The target is a cupin type-2 domain-containing protein from the TACK group of archaea: MKALGELFNIFNKPEYVVRPGIRLRPIYYTDVFMVILFVIEDEVPLHRHLSIQFGLILDGEAIFKIGDREFKVSGNTFYYIPSNVEHSVKVLKKPLYALDFFIPPREDYMKYFKNRSSL

The starting design is a 63-residue minibinder: MTITERILELARKYKGPKADLLILAVMEMADYFRKNYEEEEAKRLSEEMLDFAEEMLKELANQ

Modelled complex:
């Protein structure tokens, strides 16, 4: 399968570095949901957030920890992370491309959609 | 056309494992909207999600 950026014009958005090894592309948002394409090289540390999260793994392989359960995921995986459930990601085949939907929108990521202050 | 009819139409038109996963995700999110929002608002949000999803499905089909 080709890299996702080559296959989707809607994914040809500016890419921002959230922290070393974690980049994102702001795809779409409304008052109710936010869509982010994450590009992850190594890991996402254990964390939690109020927004529920649905996600698709579009390319790569990783181990997801969601609550007390662990899943090996690849390009045919759909996942759901309930509100405030701790989760982490360890990438096995990098980069991991994850298309994530947050309900409601993540306030900490809204800056990537607003103010064009990405400069 | 109802939200369910739109979803079914997309499922008939677009095939493949990534299309199937996206359509599943849309079904789950539309269900979430229906359960947590007033009927007219849930319909509007589901239609916005479906408009986005249809754009993705068109791109997948051009591969």
């Amino acid at each position: 399968m080709k890299a996702l950026g080559e296959l989707f014009n809607i994914f040809n958005k500016p890419e921002y570095v959230v922290r070393p090894g974690i980049r994102l592309r702001p795809i779409y948002y409304t008052d109710v949901f936010m869509v982010i394409l994450f590009v992850i090289e190594d890991e996402v540390p254990l964390h939690r957030h109020l927004s529920i999260q649905f996600g698709l793994i579009l390319d790569g392989e990783a181990i997801f920890k969601i609550g007390d359960r662990e899943f090996k995921v690849s390009g045919n995986t759909f996942y759901y992370i309930p509100s405030n459930v701790e989760h982490s990601v360890k990438v096995l085949k990098k980069p991991l491309y994850a298309l994530d939907f947050f309900i409601p929108p993540r306030e900490d990521y809204m800056k990537y959609f607003k103010n064009r202050s990405s400069l | 056309m109802t939200i369910t009819e739109r979803i079914l139409e997309l499922a008939r038109k677009y095939k493949g494992p990534k299309a199937d996963l996206l359509i599943l995700a849309v079904m789950e999110m539309a269900d979430y909207f229906r359960k947590n929002y007033e009927e007219e608002e849930a319909k509007r949000l589901s239609e916005e999600m479906l408009d986005f999803a249809e754009e993705m499905l068109k791109e997948l089909a051009n591969q």

The site is largely a hydrophobic face of the target's beta strands. Binder helix 2 lies across target I52, F54, L56, F78, F101 and I103. Helix 3 runs from the target loop carrying V32 and F33 toward target F8, N9 and I10. Every structure and every effect on binding described here comes from computation, not experiment. Each round mutates the working design, the best one so far, and is judged against it.

Round 1 changes Y to I at position 37, in a binder loop where the tyrosine rests against target V32. The variant's engagement with the target likely fades. I37 makes no lasting contact, which suggests that the shorter, branched side chain cannot span the gap. The working design keeps Y37.

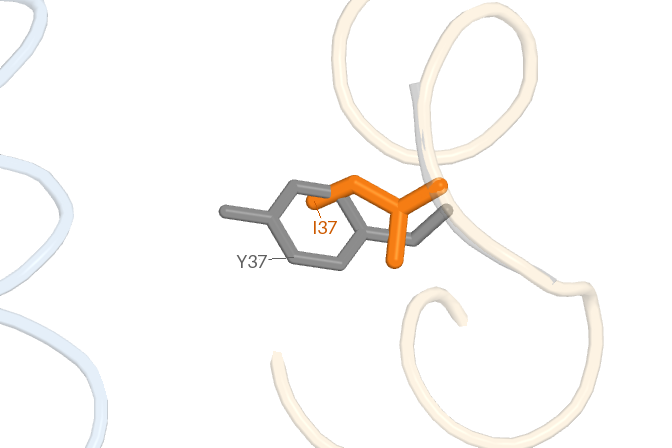
Y to I at position 37, with the old binder laid onto the new pose; old side chains are gray, new ones orange and target residues blue, though none is near enough to draw here. The close-ups each come from a single predicted structure, whose polar contacts are dashed; the text follows the consensus of the predictions, so the two can differ.

Round 2 pairs E to K at position 28 with E to N at position 48. Binder E28 lies against target F78, while E48 only grazes target Y28, T30 and F33. The predicted verdict is destabilizing for binding. The variant has no reliably modelled placement, so contacts cannot explain the loss, and both mutations are dropped.

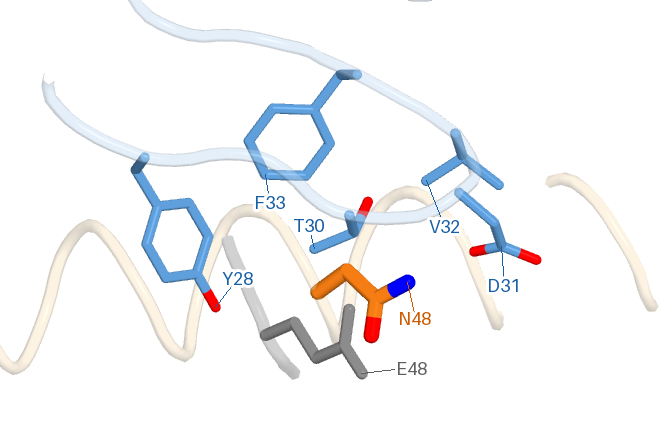
E to N at position 48, beside target Y28, T30, D31, V32 and F33.

Round 3 changes L to F at position 22 and A to M at position 25, both in helix 2. The leucine touches target L56 and the alanine target F78. When these mutations are introduced, the modelled complex is far tighter. Binder F22 keeps target L56 and adds F101, while binder M25 spreads over target F54, G55, L56, F78 and F101. Binder M49 loses its contact with target F101. The larger side chains probably fill empty space over the hydrophobic strands, though their separate shares are unknown. Both enter the working design.

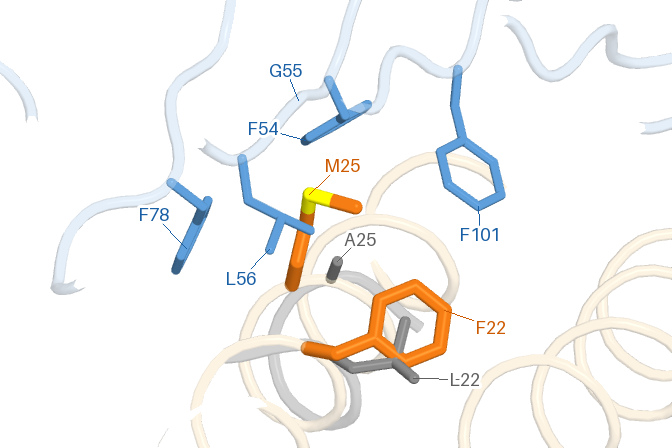
L to F at position 22 and A to M at position 25, with target F54, G55, L56, F78 and F101.

Round 4 changes M to F at position 29, where the helix 2 methionine meets target F54 and F101. Predicted engagement with the target fades sharply. No dependable bound arrangement emerges, so it is only a guess that a rigid ring cannot fit where the flexible methionine does. M29 stays.

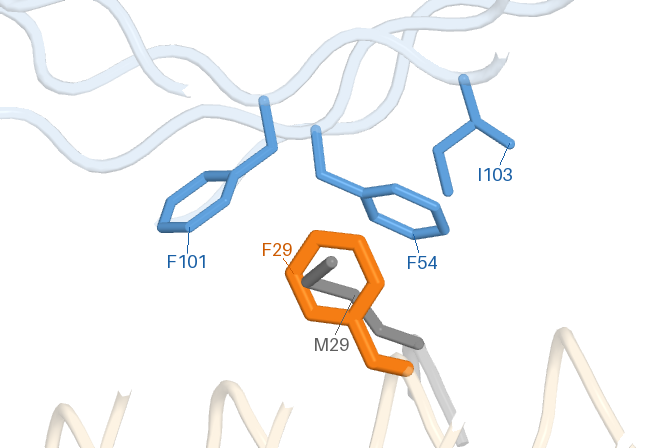
M to F at position 29, with target F54, F101 and I103.

Round 5 changes L to F at both positions 21 and 24 of helix 2. In the starting complex, L21 sits against target L56, N76 and T77, and L24 against target F78. The pair is computed to be strongly destabilizing. The binder shifts: F21 occupies the target patch that M25 covered, F24 meets target F54 and F78, and M25 loses target G55 and F78. The new rings seem to compete for surface that is already filled. Neither is kept.

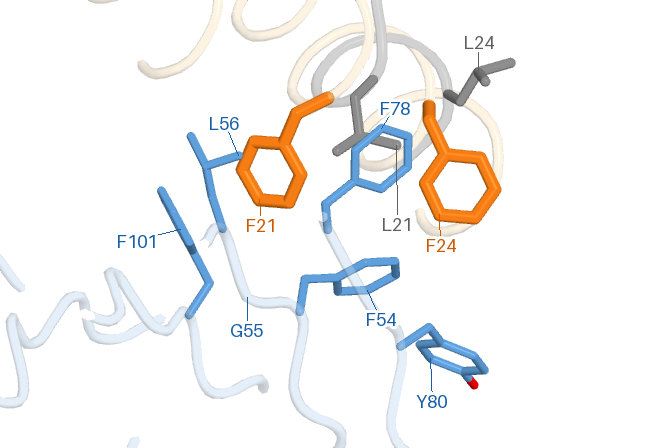
L to F at positions 21 and 24, with the old binder laid onto the new pose, near target F54, L56, F78 and F101.

Round 6 changes F to M at position 22, replacing the ring that lies on target L56 and F101. With this mutation, the complex is expected to be far weaker. M22 only brushes target L56 and L99, and new hydrogen bonds from binder K18 and E59 do not compensate. Hydrophobicity alone appears insufficient here, and the broad ring probably supplies the right shape. F22 remains.

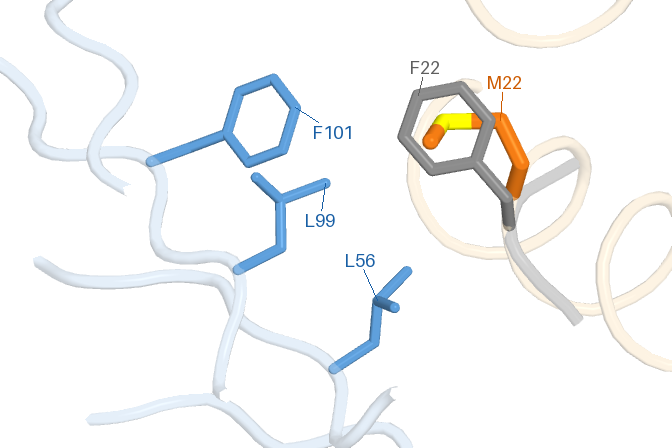
F to M at position 22, with target L56, L99 and F101.

Round 7 changes L to F at position 45, where the helix 3 leucine contacts target V32. This variant's engagement with the target likely intensifies. F45 has the same partner, so the contacts alone do not explain the gain, although a flat ring may cover the valine better. F45 joins F22 and M25 in the working design.

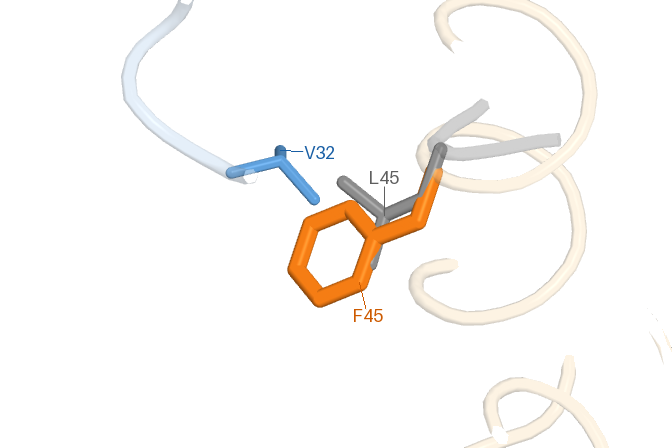
L to F at position 45, beside target V32.

Round 8 combines F to H at position 45 with E to M at position 48. The phenylalanine covers target V32, and the glutamate sits near target D31, another negative charge. The computed verdict is neutral for binding. H45 still meets target V32, and M48 reaches target T30 and V32. Removing a repulsion might be expected to help, but this pair cannot distinguish two negligible effects from two that cancel. The working design is unchanged.

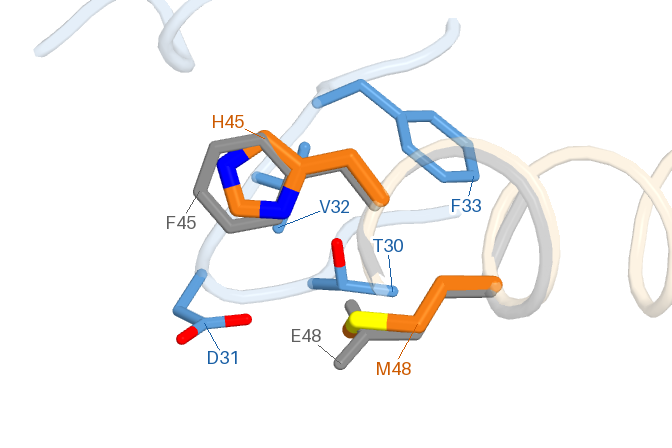
F to H at position 45 and E to M at position 48, with target T30, D31, V32 and F33.

Round 9 changes K to Q at position 18 and E to L at position 28. In helix 2, the lysine leans on target L58 and the glutamate on target F78. With both in place, the predicted complex is much weaker. L28 retains target F78, but Q18 only skims target L58 and N76. Losing the packing of lysine's long chain is a plausible cause, though the round also removes two charges and isolates neither mutation. Both are discarded.

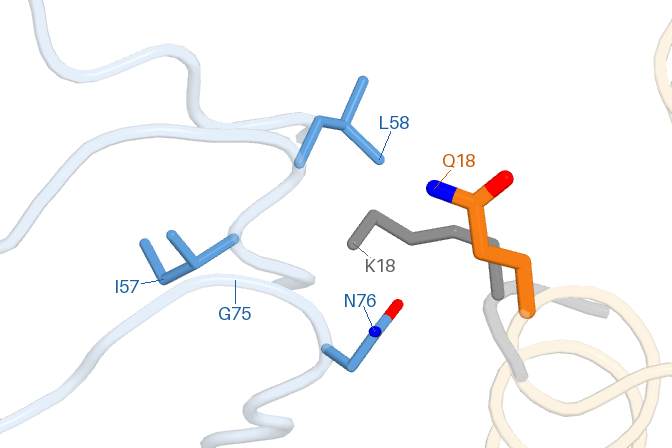
K to Q at position 18, with target I57, L58, G75 and N76.

Round 10 changes M to I at position 25 and Q to T at position 63. The methionine covers target F54, G55, L56, F78 and F101, and the terminal glutamine touches target M1. Engagement likely weakens. I25 keeps the same partners, but binder L21 loses target T77, binder F22 loses target L56, and T63 has no stable contact. Isoleucine branches close to the backbone and may disturb its neighbors' packing, though the lost terminal contact could also matter. M25 and Q63 stay.

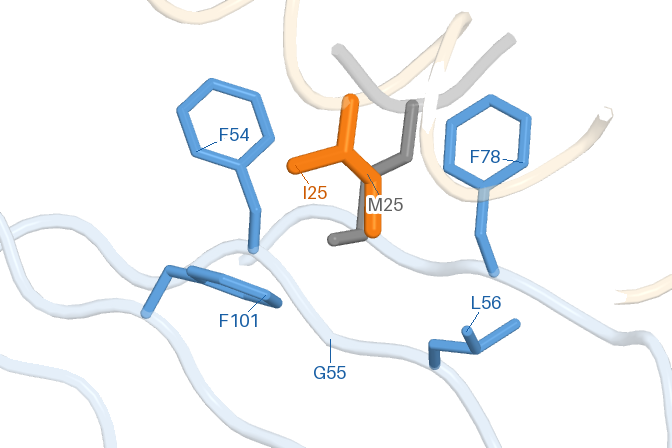
M to I at position 25, with target F54, G55, L56, F78 and F101.

Round 11 changes M to Y at position 49, a helix 3 residue resting on target F33. The mutation is predicted to destabilize binding greatly. Y49 keeps target F33 and adds F101, so its contacts do not account for the result. Perhaps the ring crowds the interface or buries its hydroxyl without a partner; touching more residues need not mean fitting better. M49 is retained.

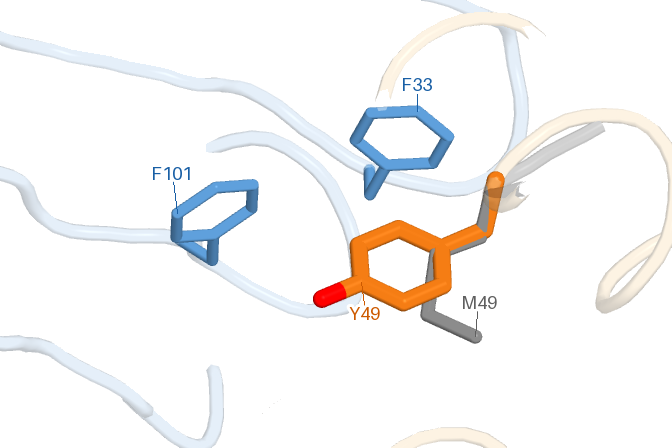
M to Y at position 49, with target F33 and F101.

Round 12 changes L to F at position 24 and L to V at position 60. Both leucines make only glancing contact, the first with target F78 and the second, in helix 3, with target F11 and L58. When the pair is introduced, the modelled complex is weaker. F24 settles on target F78 and V60 on target F8, but binder K18, L21 and Y32 lose target L58, F78 and I103, respectively. The new packing may come at the expense of helix 2's fit. Both leucines stay.

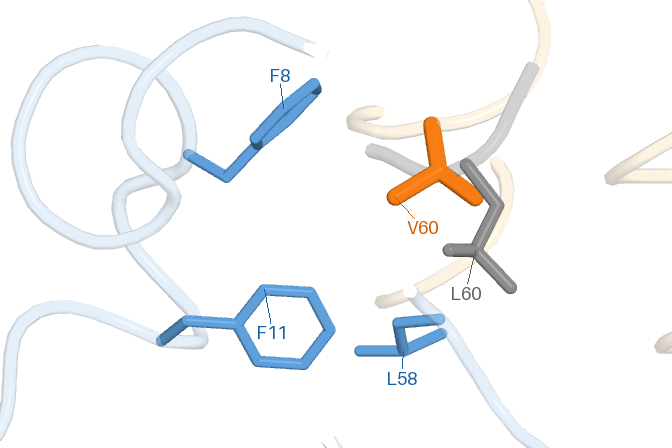
L to V at position 60, with target F8, F11 and L58.

Round 13 changes R to D at position 44 and E to Y at position 48, both in helix 3. The arginine forms a salt bridge with target D31, which the glutamate also approaches. The variant's hold on the target likely loosens. D44 has no persistent partner, and Y48 merely grazes target V32 and F33. Replacing a positive charge with a negative one near target D31 may be unfavorable, but the tyrosine could contribute. Neither is adopted.

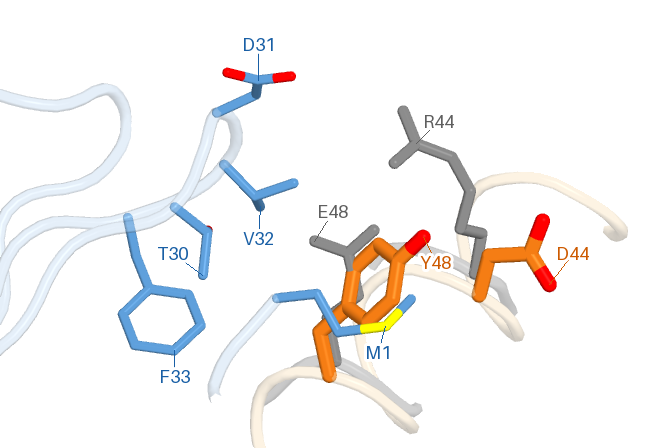
R to D at position 44 and E to Y at position 48, with target M1, T30, D31, V32 and F33.

Round 14 changes L to A at position 24 and F to H at position 45. The leucine lightly touches target F78, and the phenylalanine lies on target V32. The predicted effect on binding is neutral. A24 sits against target F78 and H45 against target V32, suggesting that position 24 needs little bulk. The working design stands.

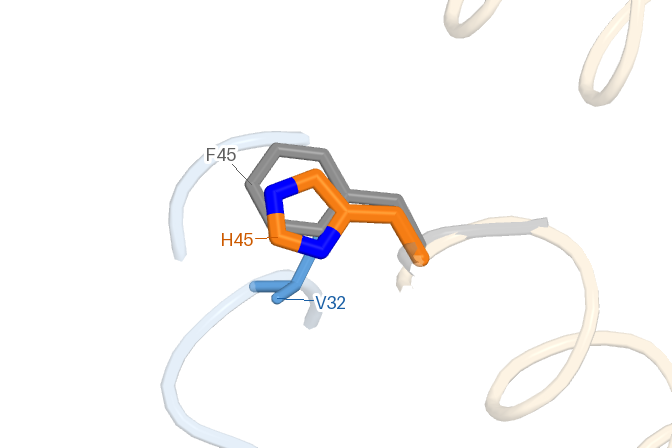
F to H at position 45, one of the paired mutations, beside target V32.

Round 15 changes F to H at position 45 alone, again replacing the ring on target V32. The computed complex is about as tight as before. H45 preserves that contact, while binder R44 loses its salt bridge to target D31 and binder E59 gains target N9. Since histidine matches phenylalanine and leucine falls short, a flat ring probably matters more here than hydrophobicity. The salt bridge also appears dispensable in this setting. F45 is kept.

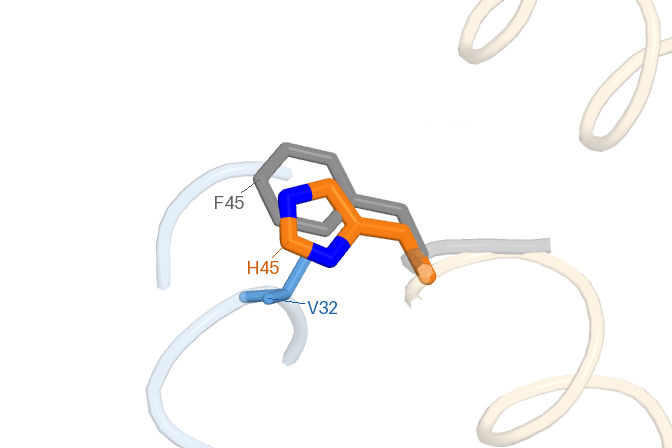
F to H at position 45 on its own, beside target V32.

Round 16 changes L to K at position 24, where the leucine just brushes target F78. The variant's engagement with the target likely remains steady. K24 makes the same faint contact, and binder K18 gains a hydrogen bond to the backbone of target L58. Tolerance of a charge suggests that position 24 lies at the interface's exposed rim. The mutation is not carried forward.

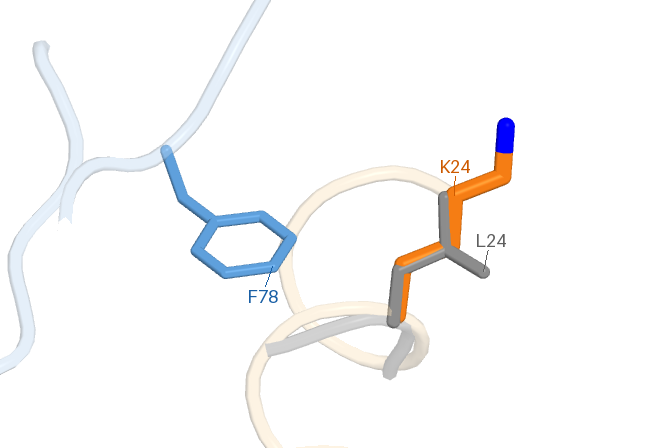
L to K at position 24, beside target F78.

The best design overall carries L to F at position 22, A to M at position 25 and L to F at position 45. It has a confidently modelled interface and is predicted to bind far better than the start: MTITERILELARKYKGPKADLFILMVMEMADYFRKNYEEEEAKRFSEEMLDFAEEMLKELANQ

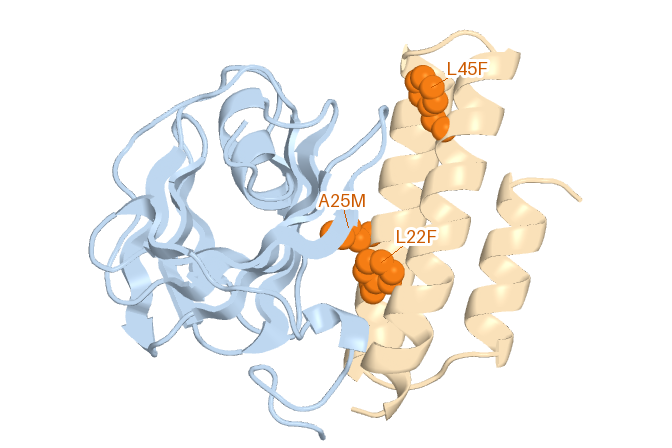
The whole final complex, with the target pale blue, the binder pale orange and the side chains that differ from the start as orange spheres.

The predictions favor a binder whose helix 2 closely covers the hydrophobic patch around target F54, L56, F78 and F101. That means an aromatic ring at binder position 22 and flexible methionines at 25 and 29, flanked by L21 and Y32. Binder K18 and E28 are worth preserving, although they were changed only alongside other mutations.

On helix 3, the predictions favor a flat ring, F or H, at position 45 against target V32, and methionine at 49 against target F33. Binder F52 and M56 extend the hydrophobic contact toward target I10, but no alternatives were tried. Position 24 tolerates A or K, whereas both variants with F there fare worse.

The changes to avoid, by these predictions, are methionine at binder position 22 and the bulky rings F at 29 and Y at 49. Paired mutations also cast doubt on F at 21, I at 25 and a negative charge at 44, near target D31. Added bulk appears to help where the target leaves room, and to hurt where the existing side chains already fit.